Scientist: The site that interests me centres on a proline at the end of a helix, just before the chain runs into a strand. The target is the quinol monooxygenase YgiN from Bacteroidota, and the binder is a nanobody, numbered sequentially along its chain.

The target sequence is MIQSKENIVITATYQVGEENLPVVLELLRQVQSLSVLESGCMYYQAHQTMENPGEIFLYEIYENEKALNQHRLSQHFQEIVVQQIVPLLQSRNVSILKPII

The starting nanobody is QVQLQESGGGLVQAGGSLRLSCTYSGQTSSIVAVGWFRQAPGKERETVATITRKTGITQYADAVKGRFTISRDNAKDTVYLEMNSLKPEDTAVYYCASRRYNPFDVSWDNWGQGTQVTVSS

Computed backbone of the complex, before any changes:
């Protein structure tokens, strides 16, 4: 899936309380379906930890820094991730990664 | 910069009611949620209730479910806490705080000075 050292990898871990988990999962489904349509998004997948359903892990690959910036400016990022998902999270940890090889 | 100001605290008998208000001002465009927190003497500060700014989704601590209601009025940049069926255990300083969007984590960034709620038996 990685094709260039210019590719940008995003990892994110969310913790979500039981009462908000269903709405966060549905919002993530919407964000994922829109993100994969971005020309610069190479991969986008949300995961649940099998033994801890309230723990969500995101793995994303963008062609380059410009593509990541376009994702962050998108309507689905601003209106869904920023305004609806993030306020419901108990915790969030995001890393921006460059491929080594 | 966001400024938050609480009001409405005071002394009330057990079983009584109070309404707290939190007005926020300044650079409020990045606020995504507002919450009420409390700290009793000798205890850690704890979450009481939170509300998301855009969608109005609420969360409550188990100890206050069914007795407290958080609400918002975005036109007035104000969040309320309706406290009913108050117990002596609810005695604390109540703080309002806002959560701002951050690209890496989530945090309650700005805090009011607090308002005292005292529930007598």
């Amino acid at each position: 899936m990685i094709q260039s050292k210019e590719n940008i990898v995003i990892t994110a871990t969310y913790q979500v309380g039981e009462e908000n988990l269903p709405v966060v999962l549905e919002l993530l489904r919407q964000v994922q379906s829109l993100s994969v349509l971005e020309s610069g998004c190479m991969y986008y997948q949300a995961h649940q930890t099998m033994e801890n359903p309230g723990e969500i892990f995101l793995y994303e690959i963008y062609e380059n820094e410009k593509a990541l910036n376009q994702h962050r400016l998108s309507q689905h990022f601003q209106e869904i991730v920023v305004q609806q998902i993030v306020p419901l999270l108990q915790s969030r940890n995001v890393s921006i990664l460059k491929p080594i090889i | 910069q966001v400024q938050l100001q609480e009001s409405g605290g005071g002394l009330v008998q057990a079983g009584g009611s109070l309404r707290l208000s939190c007005t926020y001002s300044g650079q409020t465009s990045s606020i995504v949620a507002v919450g009420w927190f409390r700290q009793a003497p000798g205890k850690e500060r704890e979450t009481v209730a939170t509300i998301t700014r855009k969608t109005g989704i609420t969360q409550y601590a188990d100890a206050v479910k069914g007795r407290f209601t958080i609400s918002r009025d975005n036109a007035k940049d104000t969040v309320y806490l309706e406290m009913n069926s108050l117990k002596p255990e609810d005695t604390a300083v109540y703080y309002c705080a806002s959560r701002r969007y951050n690209p890496f984590d989530v945090s309650w960034d700005n805090w009011g000075q607090g308002t005292q709620v005292t529930v007598s038996s």

How should I read the outcomes?

Colleague: Every structure is a model of the two proteins together, so the binding outcomes are predictions, not measurements. Each round mutates the working design, the best so far, and is compared with it. The proline is the target's P87. The nanobody's CDR1 and CDR2 meet the helical surface around it, while CDR3 reaches along the strand from S91 to I96.

Scientist: The first round changes the binder's CDR2: T to I at position 52 and I to F at position 57. What happens?

Colleague: T52 rests on the target's P87, and I57 on L88. The variant is expected to be a much weaker binder, and the model cannot place it reliably. Both side chains grow, so crowding is plausible, but either could be responsible. We keep the starting design.

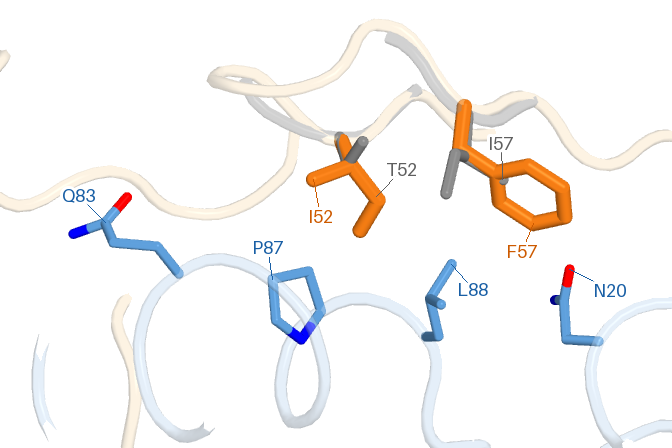
T52I and I57F near target P87 and L88, with the variant laid onto the earlier pose; old side chains are gray, new ones orange and target residues blue. Each close-up shows one of several predicted models, with close polar atoms joined by dashes; some don't hold up in repeat predictions, and the text doesn't count them.

Scientist: What about Y to E at position 101 with D to P at position 105, both in CDR3?

Colleague: Y101 lies against the target's F77, V82 and V86, while D105 only grazes R92. The pair ranks far lower, with no dependable pose. A charge probably suits that hydrophobic patch poorly, though proline could also distort the loop.

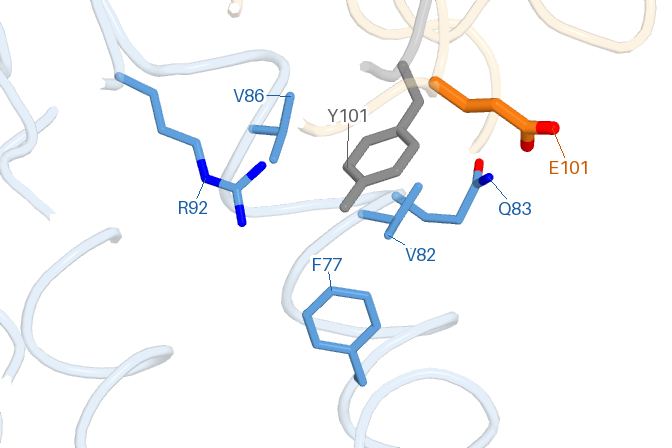
Y101E with target F77, V82, V86 and R92.

Scientist: And R to G at position 99, together with F to I at position 104?

Colleague: R99 hydrogen-bonds to the backbone of the target's P87 and L89. F104 makes a backbone-to-backbone hydrogen bond with V94, and its ring covers V94 and I96. By the model, this variant is much less likely to bind, and its position is uncertain. Glycine may loosen the loop, or isoleucine may cover the strand poorly.

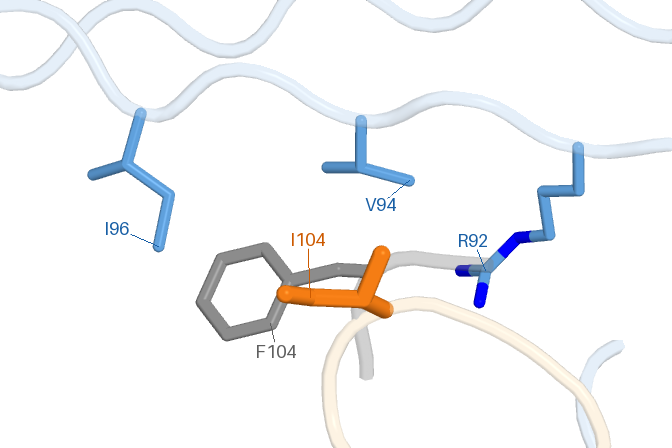
F104I with target R92, V94 and I96.

Scientist: Suppose the only mutation is D to Y at position 105.

Colleague: The aspartate has just that glancing contact with the target's R92. The ranking is essentially unchanged, so the mutation is not kept. Tyrosine also only skims R92, which suggests that the ring finds little to grip.

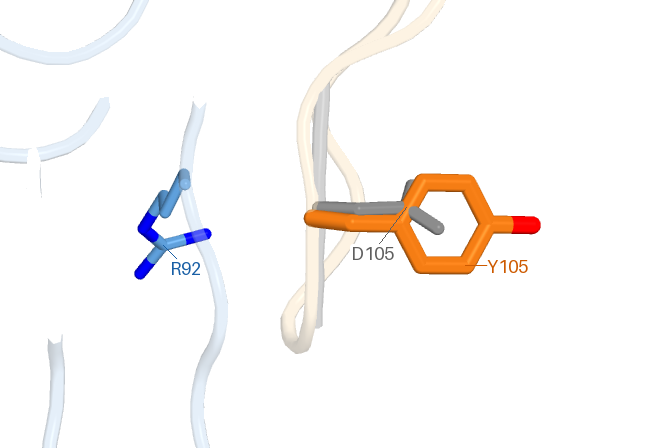
D105Y beside target R92.

Scientist: How does T to W at position 52 fare?

Colleague: This replaces the threonine resting on the target's P87. The modelled interface deteriorates sharply, and no trustworthy pose emerges. I infer that the space beside the proline is too tight for an indole.

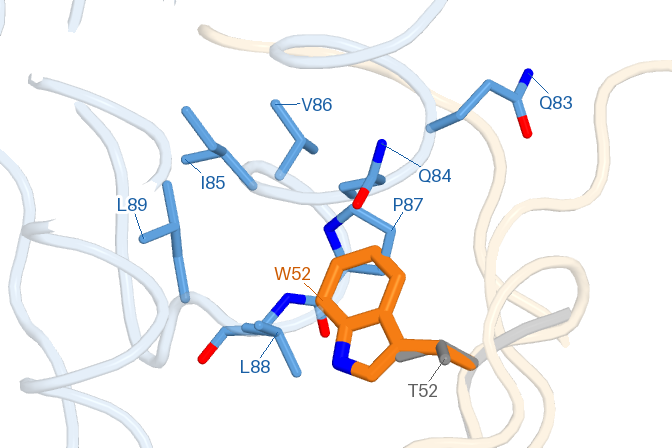
T52W near target P87 and L88, with the variant laid onto the earlier pose.

Scientist: Next is N to W at position 102 with F to T at position 104.

Colleague: N102 bonds through its backbone to the target's R92, and F104 holds V94 and I96. This is a poorer predicted binder. Both backbone bonds survive, but threonine loses the ring's packing, and the binder's V106 leaves S91. New contacts, from the binder's V32 to V82 and from R99 to the Q90 backbone, apparently don't compensate. The lost packing may matter, though the tryptophan could contribute.

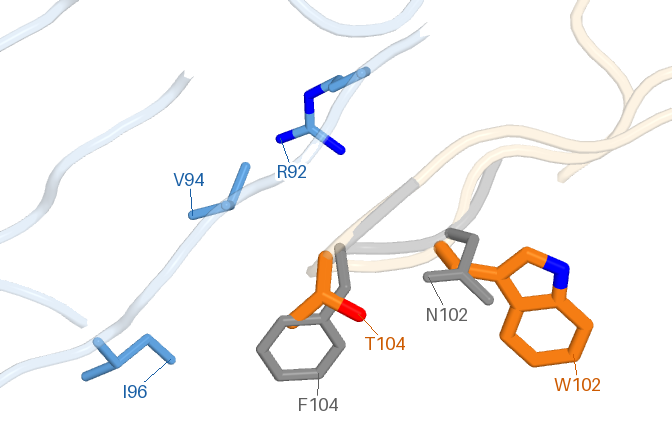
N102W and F104T with target R92, V94 and I96.

Scientist: What does P to V at position 103 do?

Colleague: The proline only brushes the target's R92 and V94. The variant ranks about level, and is not carried forward. V103 gains a backbone hydrogen bond to R92, perhaps offset by the loss of proline's rigidity.

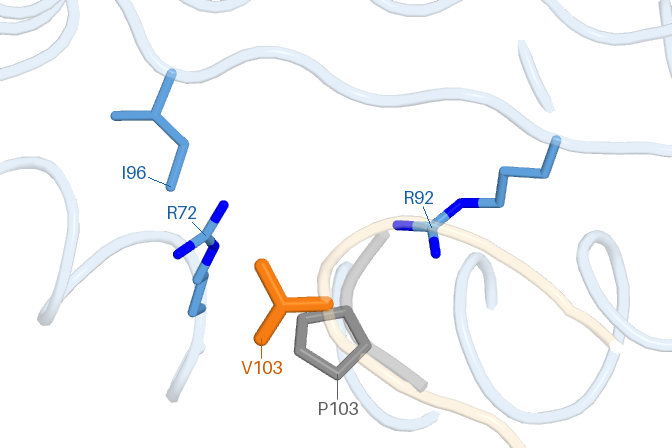
P103V with target R72, R92 and I96.

Scientist: And Y to S at position 101?

Colleague: Y101 is the ring against the target's F77, V82 and V86. The serine version is expected to be a far weaker binder, and the model finds no convincing placement. Serine keeps a hydroxyl but has no ring, so this single mutation suggests that the patch needs a broad hydrophobic surface over it.

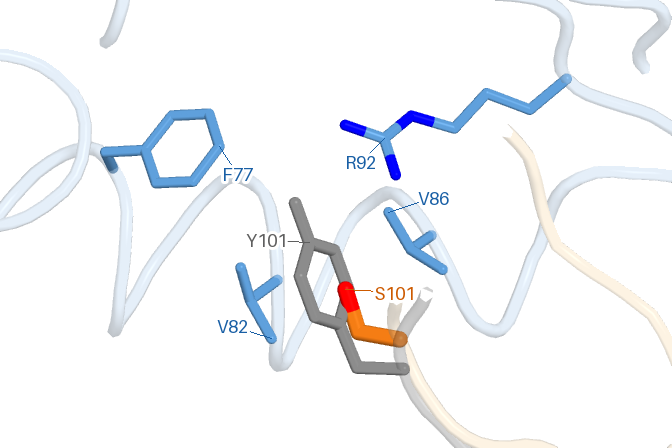
Y101S with target F77, V82, V86 and R92.

Scientist: Take K to R at position 54, in CDR2, with F to S at position 104.

Colleague: K54 leans on the target's Q83, and F104 on V94 and I96. The combination ranks lower. R54 keeps Q83 and adds a salt bridge to E79, while S104 retains only the backbone bond to V94. The lost hydrophobic contact probably outweighs the salt bridge, although the two mutations are not separated.

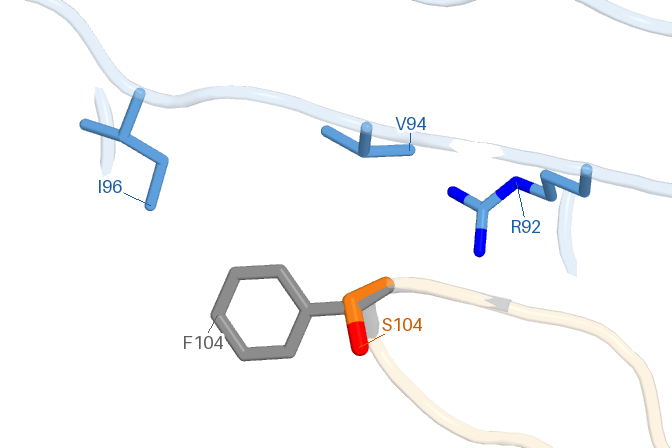
F104S with target R92, V94 and I96.

Scientist: What of P to W at position 103?

Colleague: Again we start from proline's faint contact with the target's R92 and V94. The variant is less likely to bind, by the model, and its pose is unreliable. Since valine is tolerated there, tryptophan may simply be too bulky.

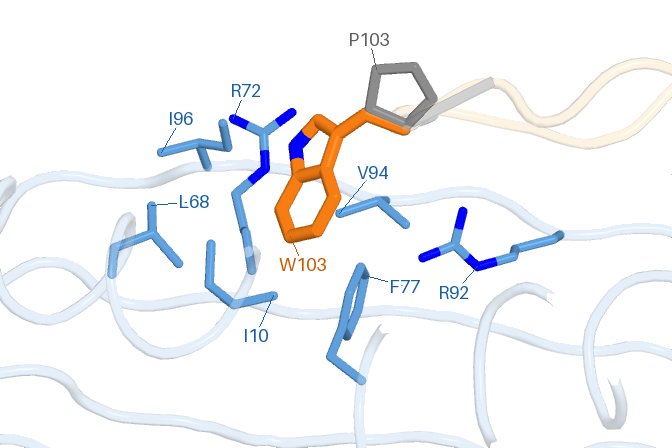
P103W with target R72, F77, R92, V94 and I96.

Scientist: Now K to Q at position 54 and V to W at position 106.

Colleague: K54 touches the target's Q83, and V106, in CDR3, sits against S91 and R92. The result is a much poorer predicted binder with no settled pose. Tryptophan could crowd the strand, or the lysine's charge could be missed.

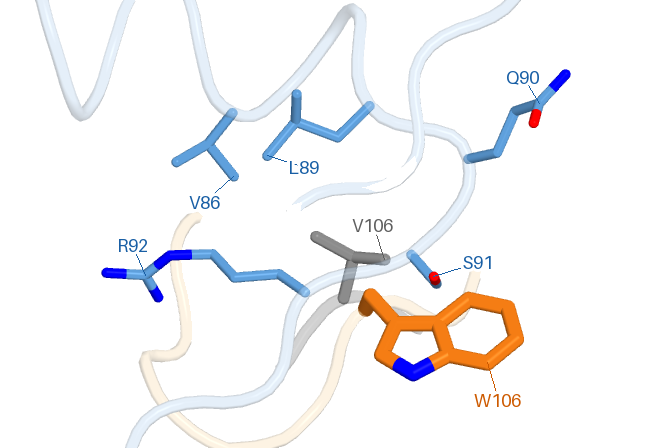
V106W with target Q90, S91 and R92.

Scientist: How about F to M at position 104, alone?

Colleague: That swaps the ring lying over the target's V94 and I96. The modelled interface deteriorates, and the placement becomes doubtful. Methionine is hydrophobic but flexible, so the strand seems to want shape as well as a nonpolar surface.

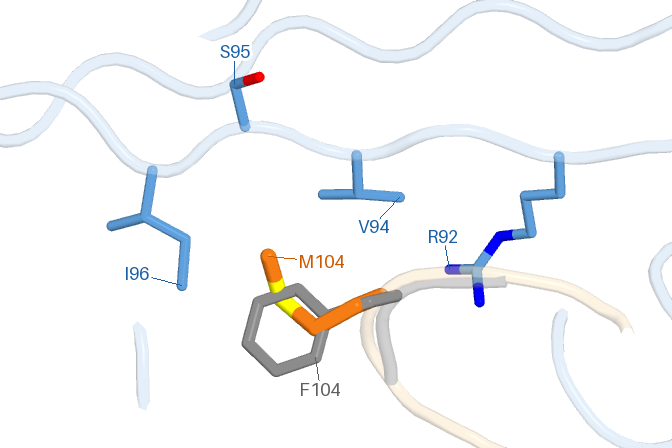
F104M with target R92, V94 and I96.

Scientist: And F to L at position 104 with V to R at position 106?

Colleague: Between them, the original residues contact the target's S91, R92, V94 and I96. The variant ranks far lower, and the model cannot say where it sits. Leucine lacks the flat ring, and arginine brings a positive charge near the target's R92. Either could do the damage.

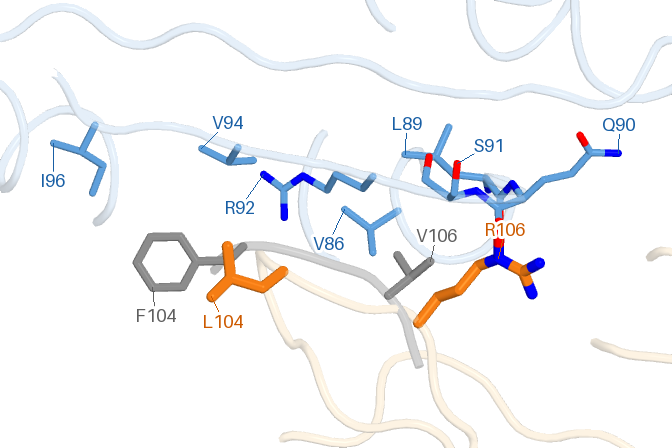
F104L and V106R with target S91, R92, V94 and I96.

Scientist: What happens with F to W at position 104?

Colleague: Phenylalanine has its backbone bond to the target's V94 and its packing against V94 and I96. Predicted binding is about the same, so F104 stays. Tryptophan keeps the bond and the I96 contact, though not the V94 packing. Compared with methionine, that points to a preference for an aromatic ring.

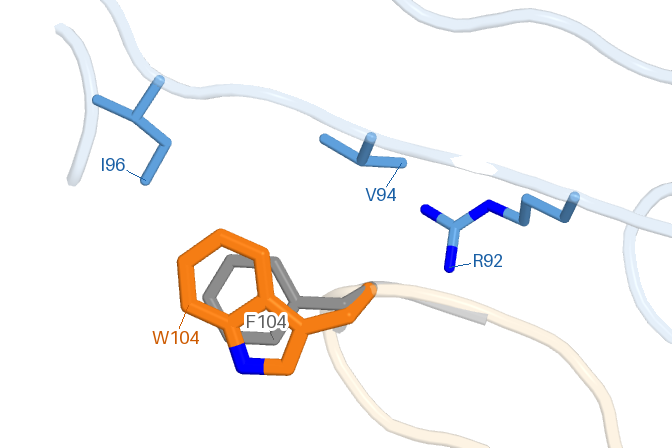
F104W with target R92, V94 and I96.

Scientist: Consider D to E at position 105.

Colleague: D105 is at the fringe, hardly meeting the target's R92. The variant is expected to be a stronger binder, and becomes the working design. Glutamate hardly meets R92 either, so the contacts don't explain the gain.

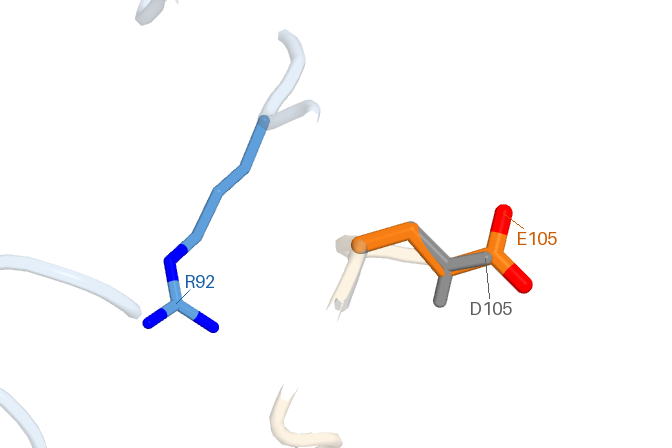
D105E beside target R92.

Scientist: Then T to D at position 52 with F to Y at position 104?

Colleague: In this working design, T52 touches the target's P87 and L88, while F104 still holds V94 and I96. The pair is far less likely to bind, by the model, and has no credible pose. I suspect the carboxylate against a nonpolar surface, but tyrosine's hydroxyl isn't cleared.

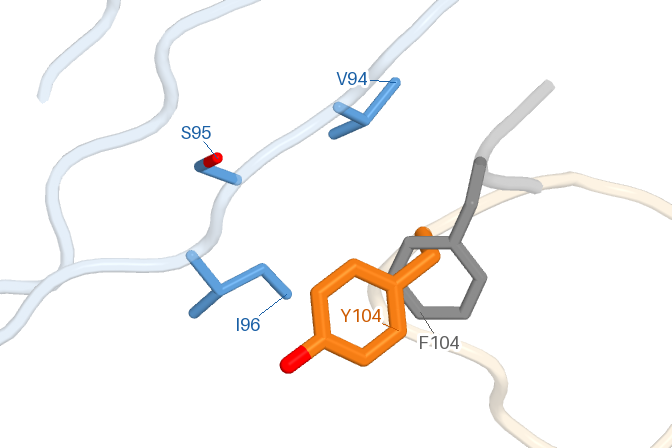
F104Y with target V94, S95 and I96.

Scientist: What about R to L at position 99, with E back to D at position 105?

Colleague: R99 hydrogen-bonds to the target backbone at P87 and L89, and E105 skims R92. The modelled interface improves, and both mutations go forward. L99 gives up those bonds and presses against P87, while D105 remains peripheral. This variant differs from the start only at position 99, so leucine earns the credit. Nonpolar contact with the proline ring is probably worth more than bonds that water can also supply.

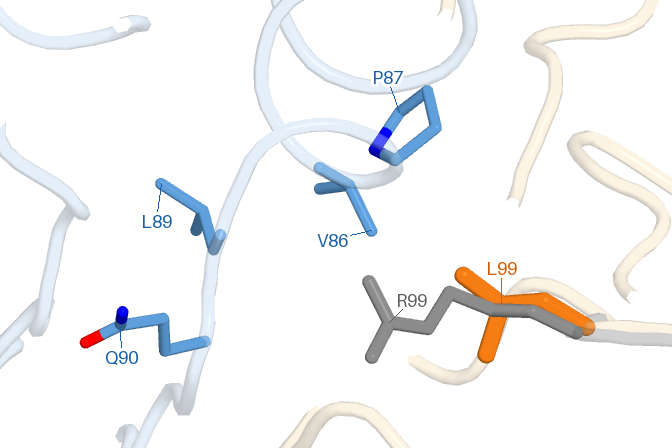
R99L with target V86, P87 and L89.

Scientist: And T to V at position 52?

Colleague: Here the threonine contacts the target's P87. The variant is a better predicted binder and takes over as the working design. V52 reaches both P87 and L88, and the binder's Y101 gains contact with R92. Valine trades a hydroxyl for a methyl at nearly the same size, which seems to suit a tight, nonpolar spot. Even isoleucine may be too large, though it appears only alongside another mutation.

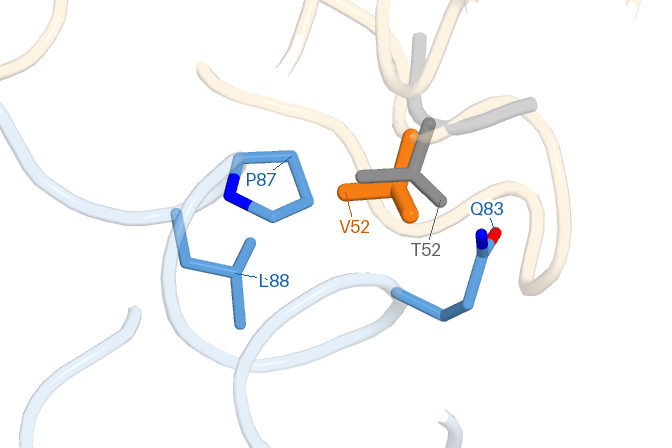
T52V with target Q83, P87 and L88.

Scientist: How about V to L at position 32, in CDR1, with D to E at position 105?

Colleague: V32 rests on the target's P87, and D105 grazes R92. The pair ranks higher, and both are kept. L32 spans V82, Q83 and P87, while E105 still only grazes R92. The binder's P103 gains a backbone bond to R92, and V106 regains S91. Leucine's longer reach is a plausible cause, but glutamate helps in an earlier round, so neither gets sole credit.

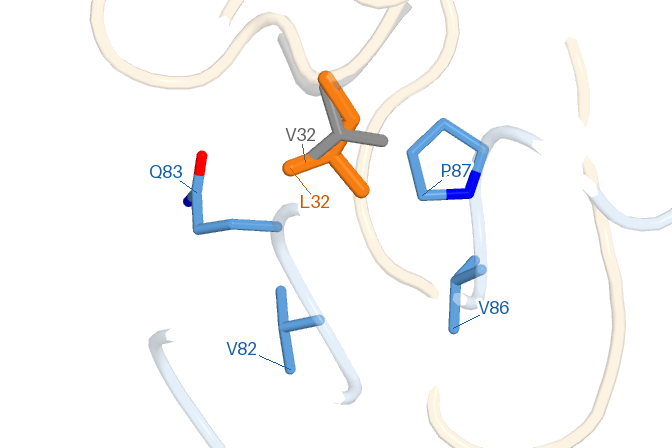
V32L with target V82, Q83, V86 and P87.

Scientist: Which design comes out best overall?

Colleague: That one. It carries V to L at position 32, T to V at position 52, R to L at position 99 and D to E at position 105. It is expected to be a far stronger binder than the start, and its modelled interface is confident.

Its sequence is QVQLQESGGGLVQAGGSLRLSCTYSGQTSSILAVGWFRQAPGKERETVATIVRKTGITQYADAVKGRFTISRDNAKDTVYLEMNSLKPEDTAVYYCASLRYNPFEVSWDNWGQGTQVTVSS

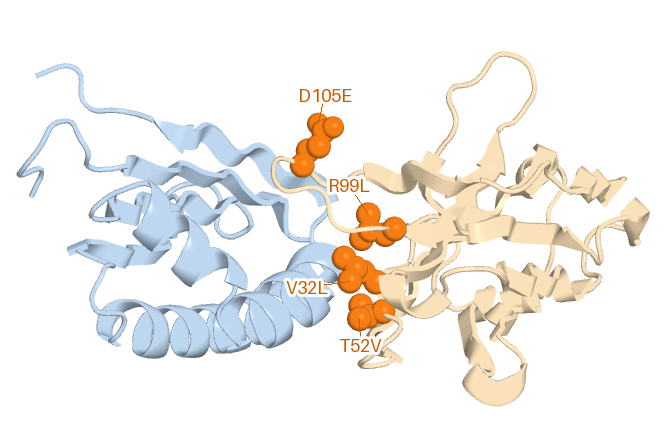
The final complex, with the target pale blue, the binder pale orange and side chains that differ from the start as orange spheres.

Scientist: So what does this target want from a binder?

Colleague: The predictions favor aliphatic side chains around the target's P87: leucine at binder positions 32 and 99, and a compact valine at 52, which shares L88 with I57. They also favor two aromatic anchors in CDR3. One is tyrosine at 101, over the target's F77, V82 and V86. The other is phenylalanine or tryptophan at 104, against I96, with the loop's backbone bonded to R92 and V94.

Polar contacts line the rim of the final model. The binder's K54 pairs with the target's E79 and K65 with E19, while T58, Q59 and Y60 hydrogen-bond to N20, L88 and E19 respectively. Glutamate is favored at 105, for no visible reason.

The predictions argue against losing either aromatic ring and against tryptophan at 52 or 103. With less certainty, because those mutations come in pairs, they also discourage a negative charge at 52 or 101 and a large side chain at 106.